Reshaping a minibinder against a Deinococcus ArsR/SmtB transcription factor

The binder covers a mostly helical surface of its target, an ArsR/SmtB family transcription factor from Deinococcus. Stretches from near both ends of the target chain meet there, forming a hydrophobic patch bordered by polar and charged side chains. The structures and binding effects described here may be plausible, but all are computed and none is measured.

Target sequence: MTVATREMQITDMLEALTDPVRVELLRVLREGHEHCQHLPDYLGIHVSDLTKSMNLPQPTVSRHLARLRQVGLVRVERRAQWMYYTRDEAVIASLKQQFNQL

Starting binder sequence: MLKKFKILLFLKLKNYEDIDEEYKDKSVEELKKEILSDFPEDIRNEVNKIVEKQLKEGKPVKEVKKTILAAKQSLEIMDFLK

Predicted complex (target, then binder):
Amino acid sequence: MTVATREMQITDMLEALTDPVRVELLRVLREGHEHCQHLPDYLGIHVSDLTKSMNLPQPTVSRHLARLRQVGLVRVERRAQWMYYTRDEAVIASLKQQFNQL
Amino acid sequence: MLKKFKILLFLKLKNYEDIDEEYKDKSVEELKKEILSDFPEDIRNEVNKIVEKQLKEGKPVKEVKKTILAAKQSLEIMDFLK
Repeated sequence: MTVATREMQITDMLEALTDPVRVELLRVLREGHEHCQHLPDYLGIHVSDLTKSMNLPQPTVSRHLARLRQVGLVRVERRAQWMYYTRDEAVIASLKQQFNQL
Repeated sequence: MLKKFKILLFLKLKNYEDIDEEYKDKSVEELKKEILSDFPEDIRNEVNKIVEKQLKEGKPVKEVKKTILAAKQSLEIMDFLK
């Protein structure tokens, strides 16, 4: 990865975080993990629970989750017809490291 | 701190579409009092400088409000990335 490519990747992630809904989604996902990390098969938060926590229509929440997934900040796990979202902690840690070196 | 703040402020302003419903009825002076008072000194001074330049240049009130709100959100992003 070149310096220019790395800077474009971090810029895309930072732009995704300029929307406060997406920052709040990441906070909600972190809180879910903190409460449930003792469970061995924790898959994340189902999209319907995220919509309740956000008090937003599901299409709106789904659009923001798609953007976060596109830039690599969240992952999705599909189990049957259910979609579960988690933060990608390695990507978030790398973003923090790169941002703090600017 | 100021360099990273300026980067985030630029990205936020580039992507800013509408003022949050919570703040639509507040004046520039009300937003300055409510929002900038809690900023670190160097950040507050930079935002005040930008706002005063915008006011002197006759920028629309909506644009001045966006600067203040974008600055608040940029600090929240910095805290998230801390």

The 82-residue binder meets the target with its first and fourth helices. Each mutant is made from, and compared with, the working design, meaning the best design so far.

Q: What does Lys3Arg, in the binder's first helix, do?

A: Predicted binding is unchanged, and the starting design stays. Lysine rests against target Leu102, whereas arginine keeps the positive charge but only grazes that residue. Close contact here seems to matter little.

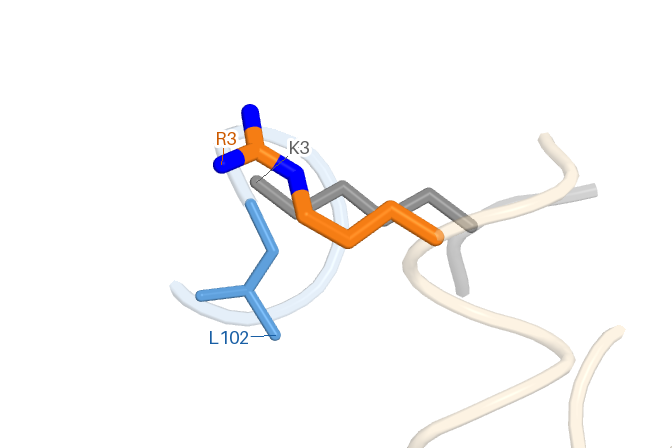
Lys3Arg beside target Leu102, with the old side chain gray, the new one orange and the target blue, as in all the close-ups. Dashes in these pictures mark polar contacts in a single prediction; the discussion ignores those that don't recur across predictions.

Q: How does Gln73Tyr, in the fourth helix, fare?

A: Predicted affinity increases, and this mutant becomes the working design. Glutamine has no lasting contact with the target, but tyrosine lies against target Pro20. Aromatic rings stack well on proline, so the gain probably comes from this added packing.

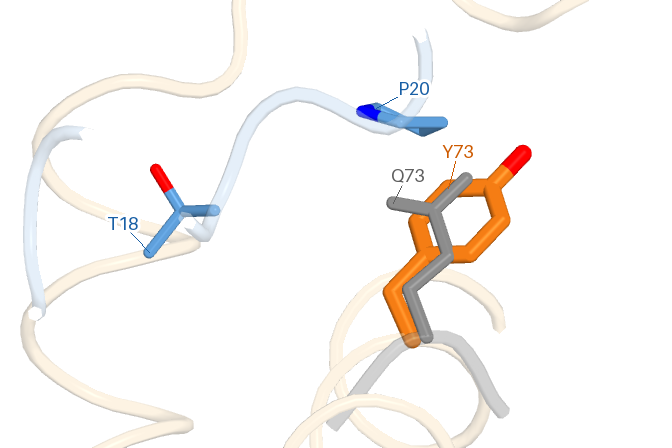
Gln73Tyr with target Thr18 and Pro20.

Q: What about Phe10Gln + Glu34Leu, in the first and second helices?

A: The pair is predicted to be neutral and is not kept. Neither position holds a contact with the target before or after, which may be why such large changes in polarity pass unnoticed.

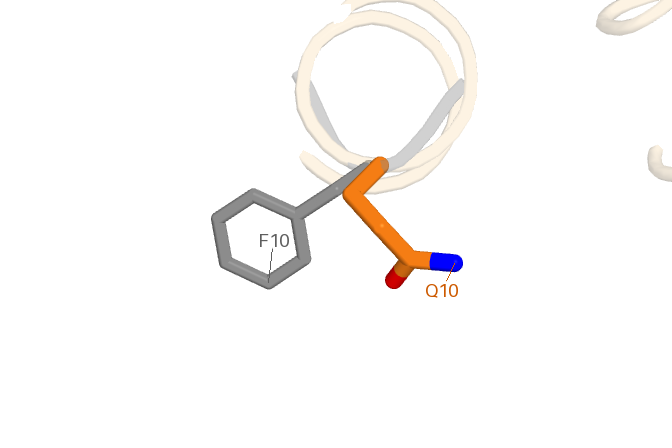
Phe10Gln, with no target residue near enough to be drawn.

Q: What follows from Lys14Arg + Ile77Val, one on each contacting helix?

A: Computed binding goes up, and both replacements are carried forward. In the working design Lys14 only brushes target Glu15, while arginine forms a salt bridge with it. Valine, one carbon smaller than isoleucine, keeps the contact with target Leu17 and adds Thr18.

Elsewhere, binder Leu11 reaches target Thr11, binder Leu81 reaches target Leu17, and binder Asp79 forms a salt bridge with target Arg27. The helices may be settling closer, though neither replacement can be credited alone.

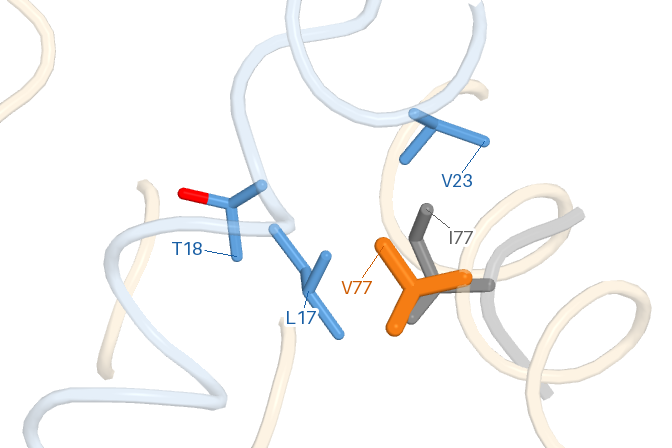
Ile77Val with target Leu17, Thr18 and Val23.

Q: What happens with Leu81Lys, at the end of the fourth helix?

A: It is predicted to be strongly deleterious and is dropped. Leucine nestles among target Leu17, Leu95, Lys96 and Phe99, with a backbone hydrogen bond to target Asn100. With lysine, the binder cannot be placed reliably. The likely cause is the cost of putting a charge into a largely nonpolar pocket.

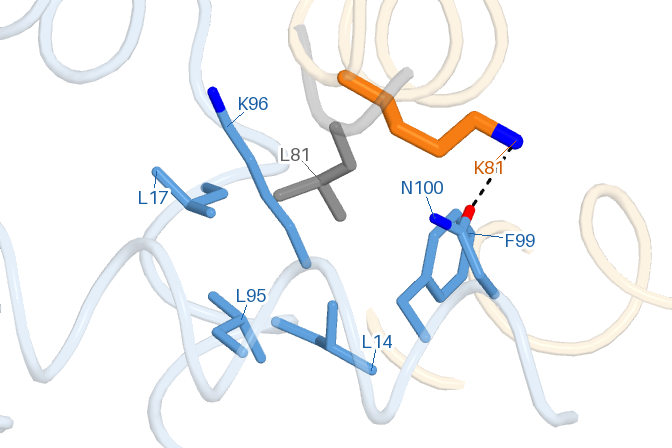
Leu81Lys with target Leu14, Leu17, Leu95, Lys96, Phe99 and Asn100.

Q: And Leu8Met + Lys12Leu, both in the first helix?

A: Predicted binding is reduced, so the working design stands. Binder Leu8 touches target Leu14 and Phe99, but methionine keeps only Phe99. Leucine at position 12 still meets target Thr18, yet has no amino group to make lysine's hydrogen bond to that residue's backbone. Binder Asn15 also lets go of target Glu15, and binder Leu11 of target Thr11. Either replacement could be responsible.

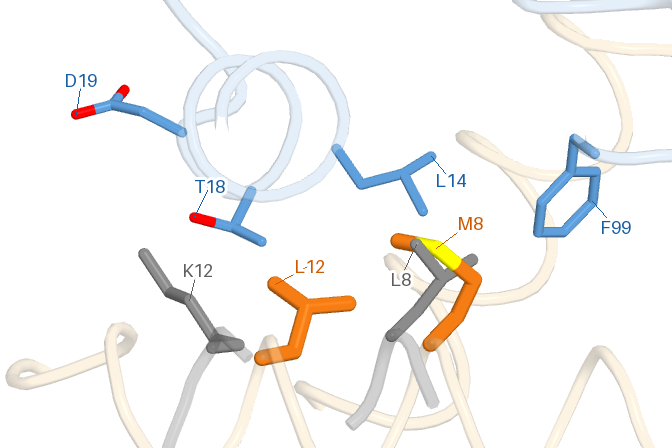
Leu8Met + Lys12Leu with target Leu14, Thr18, Asp19 and Phe99.

Q: What is the effect of Lys12Arg + Glu76Asp, in the first and fourth helices?

A: Predicted affinity decreases, and the mutant is set aside. Like lysine, arginine lies against target Thr18 and hydrogen-bonds to its backbone. Binder Glu76 skims target Pro20 and Arg27, and the shorter aspartate skims only Arg27. Binder Leu11 loses target Thr11, but these small shifts do not clearly explain the result.

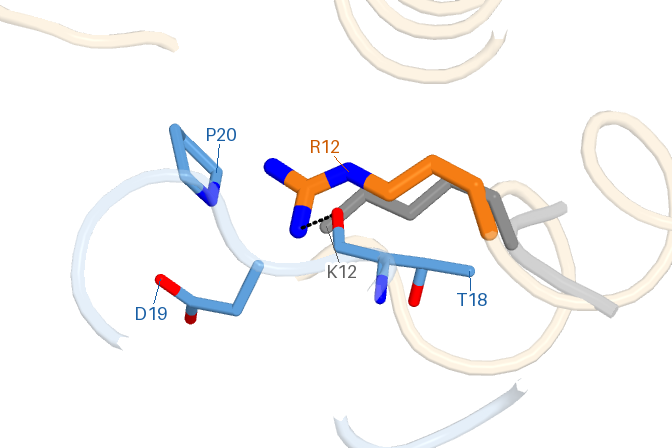
Lys12Arg with target Thr18, Asp19 and Pro20.

Q: How does Lys4Tyr + Leu8His, on successive turns of the first helix, turn out?

A: Computed binding falls sharply, and neither replacement is kept. Binder Lys4 lies along target Phe99 and Leu102 and hydrogen-bonds to Asn100, while binder Leu8 covers target Leu14 and Phe99. The mutant has no dependable bound arrangement. Rigid rings may fit poorly here, and histidine may be too polar for leucine's place.

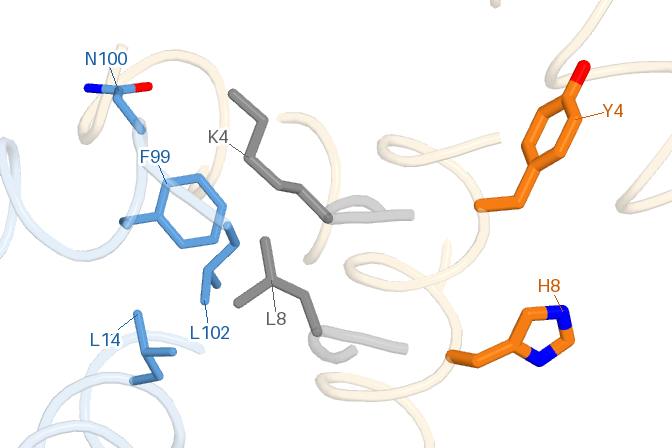
Lys4Tyr + Leu8His laid onto the earlier design's pose, with target Leu14, Phe99, Asn100 and Leu102.

Q: What does Lys4Leu + Glu76Gln do?

A: It is predicted to weaken binding greatly and is discarded. Leucine keeps target Phe99 but loses Leu102 and the hydrogen bond to Asn100. Glutamine at position 76 retains only a glancing contact with target Pro20.

Although binder Phe80 gains target Ile92, binder Leu8 and Met78 both come away from target Phe99, and binder Lys3 from target Leu102. The losses cluster around position 4, suggesting that lysine's long stem and polar tip help seat this region, though its role is not isolated.

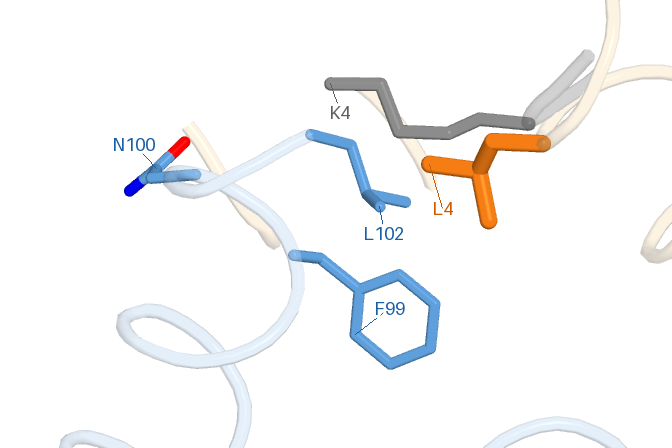
Lys4Leu with target Phe99, Asn100 and Leu102.

Q: What comes of Leu8Gln + Leu81Gln?

A: Predicted affinity drops steeply, and the working design is retained. Both leucines touch target Phe99, with binder Leu8 also against target Leu14 and binder Leu81 in its pocket. With glutamines, no trustworthy placement emerges. Polar amides are presumably poor partners for this oily surface.

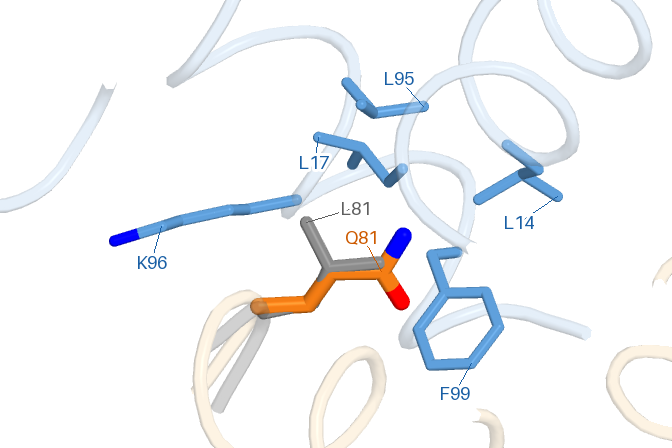
Leu81Gln laid onto the earlier design's pose, with target Leu14, Leu17, Leu95, Lys96 and Phe99.

Q: How about Lys12Ala + Phe80Ile, in the first and fourth helices?

A: Predicted binding is greatly reduced, so both are left behind. Alanine still touches target Thr18 but lacks lysine's hydrogen bond. Binder Phe80 spans target Leu17, Val23, Leu26 and Arg27, whereas isoleucine reaches only Val23, perhaps because it is shorter and branches close to the backbone.

The salt bridge from binder Asp79 to target Arg27 disappears, as does the contact of binder Leu11 with target Thr11. Binder Asn15 shifts its hydrogen bonding to target Thr18 and the backbone of target Glu15, apparently without making up the loss.

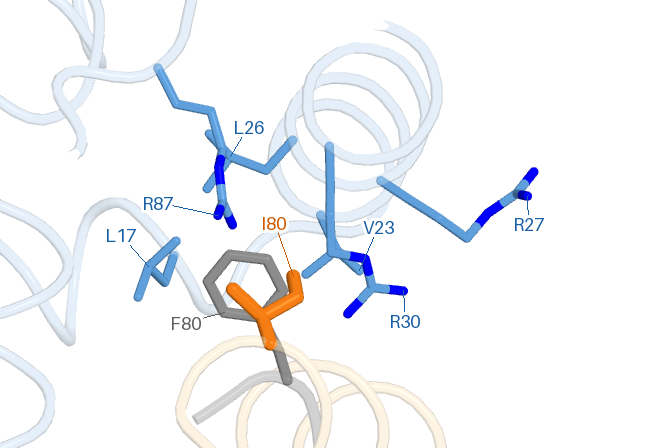
Phe80Ile with target Leu17, Val23, Leu26, Arg27, Arg30 and Arg87.

Q: And Arg14Asn + Phe80Leu?

A: Computed binding holds about level, and the working design stays. Asparagine gives up the salt bridge to target Glu15. Leucine loses target Val23 and Arg27 but, unlike isoleucine, keeps Leu17 and Leu26, which may be the contacts that matter most at position 80. Binder Glu76 gains a backbone hydrogen bond with target Arg27, while binder Leu11 slips off target Thr11.

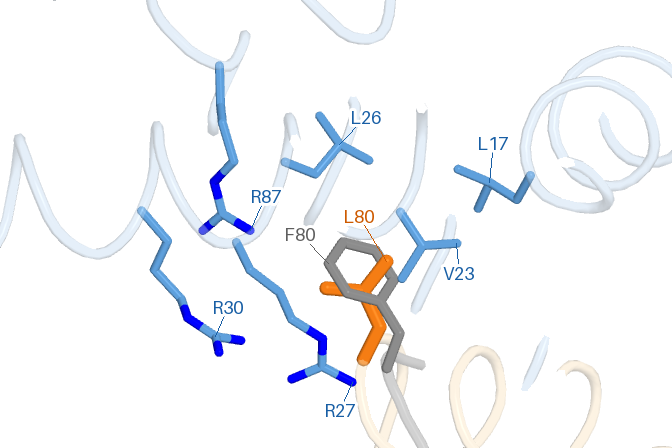
Phe80Leu with target Leu17, Val23, Leu26, Arg27, Arg30 and Arg87.

Q: What does Lys3Arg do in the present working design?

A: It is again predicted to be neutral and is not adopted. As before, lysine's contact with target Leu102 becomes faint with arginine, so the intervening replacements do not seem to have changed this position's role.

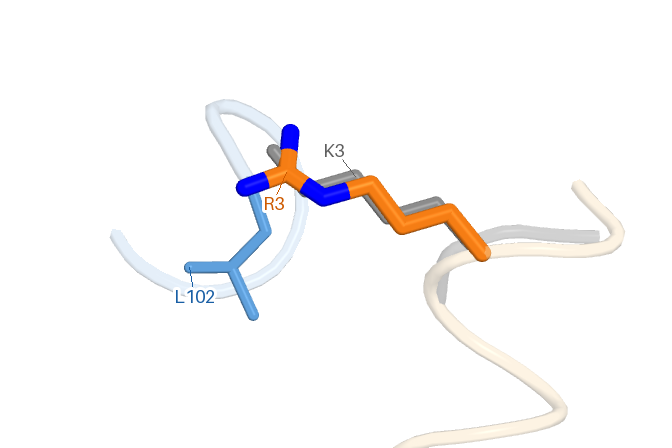
Lys3Arg with target Leu102.

Q: What results from Ser37Glu + Val77Ala, in the second and fourth helices?

A: The pair is predicted to be beneficial and becomes the working design. Position 37 has no stable target contact with either side chain. Alanine keeps target Leu17 and gives up Thr18, which binder Leu8 now reaches, while binder Phe80 adds target Ile92. A smaller residue at 77 plausibly lets its neighbors fit more closely, though a contribution from Glu37 cannot be excluded.

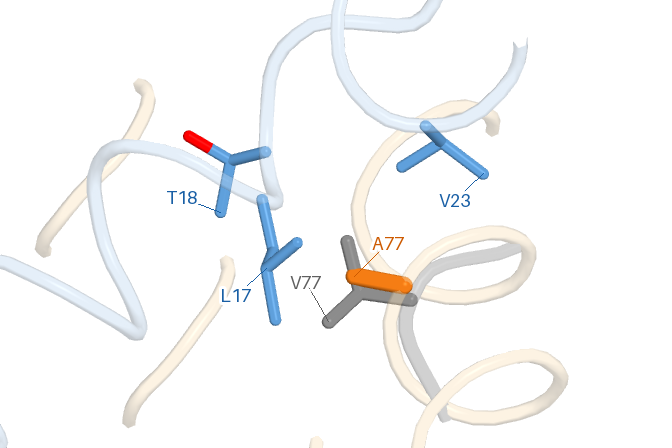
Val77Ala with target Leu17, Thr18 and Val23.

Q: How does Tyr73Leu + Ala77Phe, within the fourth helix, fare?

A: Computed binding goes far down, and the mutant is rejected. Leucine hardly reaches target Pro20, where tyrosine rests. Phenylalanine extends beyond target Leu17 to Leu14 and Thr18, but binder Leu8 loses target Thr18, binder Leu11 loses target Glu15, and binder Asp79 loses its salt bridge to target Arg27. The new ring may be wedging the surfaces apart.

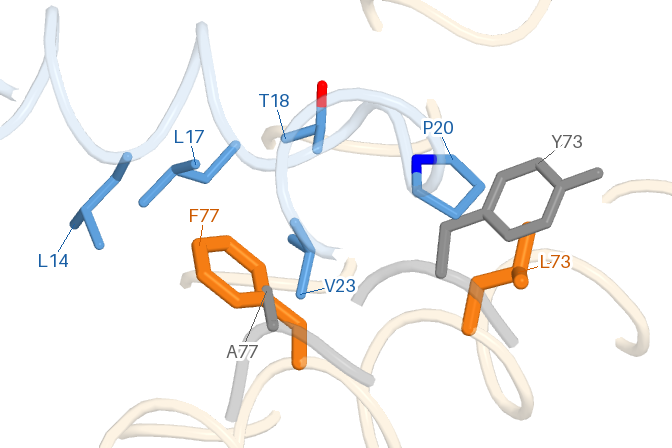
Tyr73Leu + Ala77Phe with target Leu14, Leu17, Thr18, Pro20 and Val23.

Q: What about Ala77Phe alone?

A: This too is predicted to weaken binding greatly, so alanine stays. The ring adds target Leu14 to the Leu17 contact, but binder Lys3, Leu8 and Leu11 lose target Leu102, Thr18 and Thr11, respectively. Phenylalanine is thus enough for a large predicted loss even with Tyr73 present, probably through crowding. A side chain can touch more of the target while the whole interface suffers.

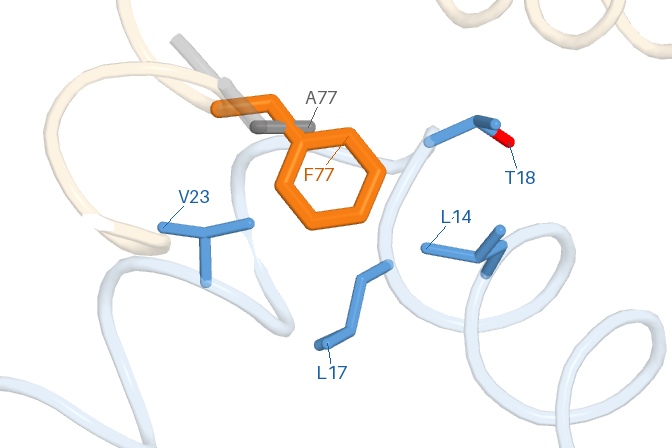
Ala77Phe with target Leu14, Leu17, Thr18 and Val23.

Q: What is the effect of Arg14Glu, in the first helix?

A: Predicted affinity is essentially unchanged, and arginine is retained. The salt bridge to target Glu15 vanishes, along with binder Asn15's hydrogen bond to that residue and binder Lys3's contact with target Leu102. Since even a charge reversal is tolerated, the bridge appears to add little, perhaps because water competes for these charges.

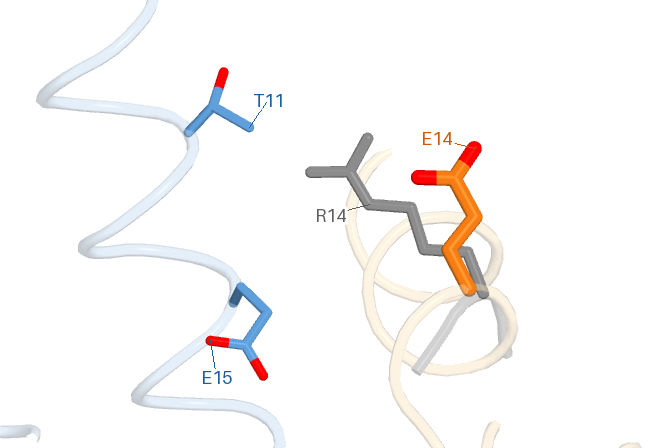
Arg14Glu with target Thr11 and Glu15.

Q: What happens with Leu11Val + Leu81Glu, in the first and fourth helices?

A: The combination is predicted to be strongly deleterious and is not kept. Binder Leu11 touches target Thr11, Leu14 and Glu15, but valine reaches only Glu15. Glutamate at 81 leaves the hydrophobic pocket for salt bridges with target Arg30, Arg87 and Lys96, plus a backbone hydrogen bond with Arg30.

Binder Ala77 gains target Thr18, binder Phe80 trades target Leu26 for Lys96, and the salt bridges of binder Arg14 and Asp79 break. The new charge pairs apparently cannot repay the lost nonpolar packing.

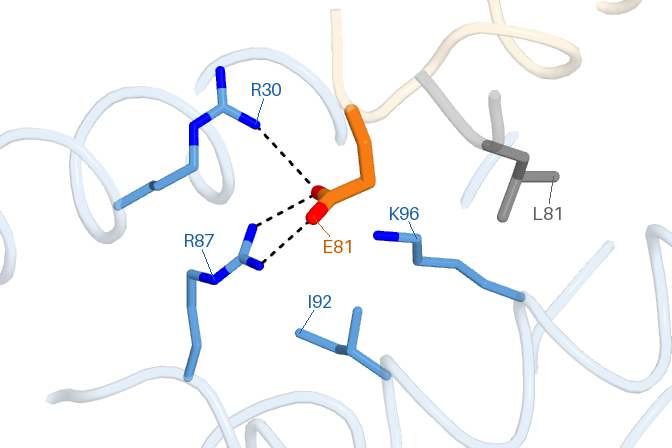
Leu81Glu with the old binder laid onto the new pose, showing target Arg30, Arg87, Ile92 and Lys96.

The best design overall carries Lys14Arg + Ser37Glu + Gln73Tyr + Ile77Ala. Its predicted binding is greatly improved over the start, and its interface is modelled with confidence.

Final binder sequence: MLKKFKILLFLKLRNYEDIDEEYKDKSVEELKKEILEDFPEDIRNEVNKIVEKQLKEGKPVKEVKKTILAAKYSLEAMDFLK

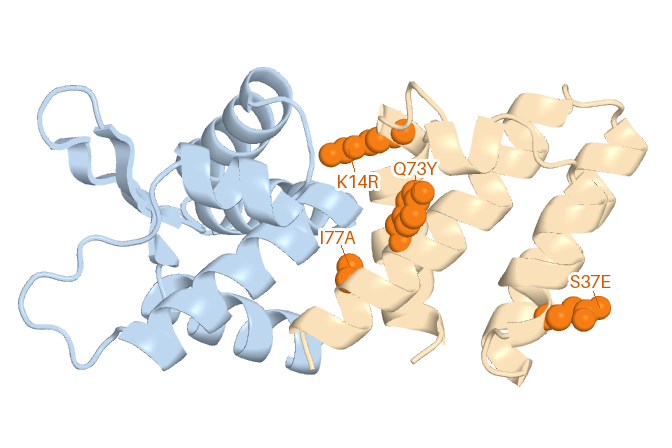
The whole final complex, with the target pale blue, the binder pale orange and the side chains that differ from the start as orange spheres.

The predictions favor a binder that covers target Leu14, Leu17, Leu26, Leu95 and Phe99 with well-fitted hydrophobic side chains. The evidence is clearest for leucine at binder position 81. Paired replacements also support leucines at 8 and 11, phenylalanine or leucine at 80, and lysines at 4 and 12, whose long stems lie against the target. Tyrosine is favored at 73, over target Pro20, and a small residue such as alanine at 77.

Binder positions 3, 10, 14 and 34 tolerate the replacements tried, and the salt bridge to target Glu15 appears optional. The predictions argue against a charge at 81, a bulky ring at 77 and, less directly, polar residues at 8 or 81, or any trade of the central hydrophobic packing for salt bridges nearby.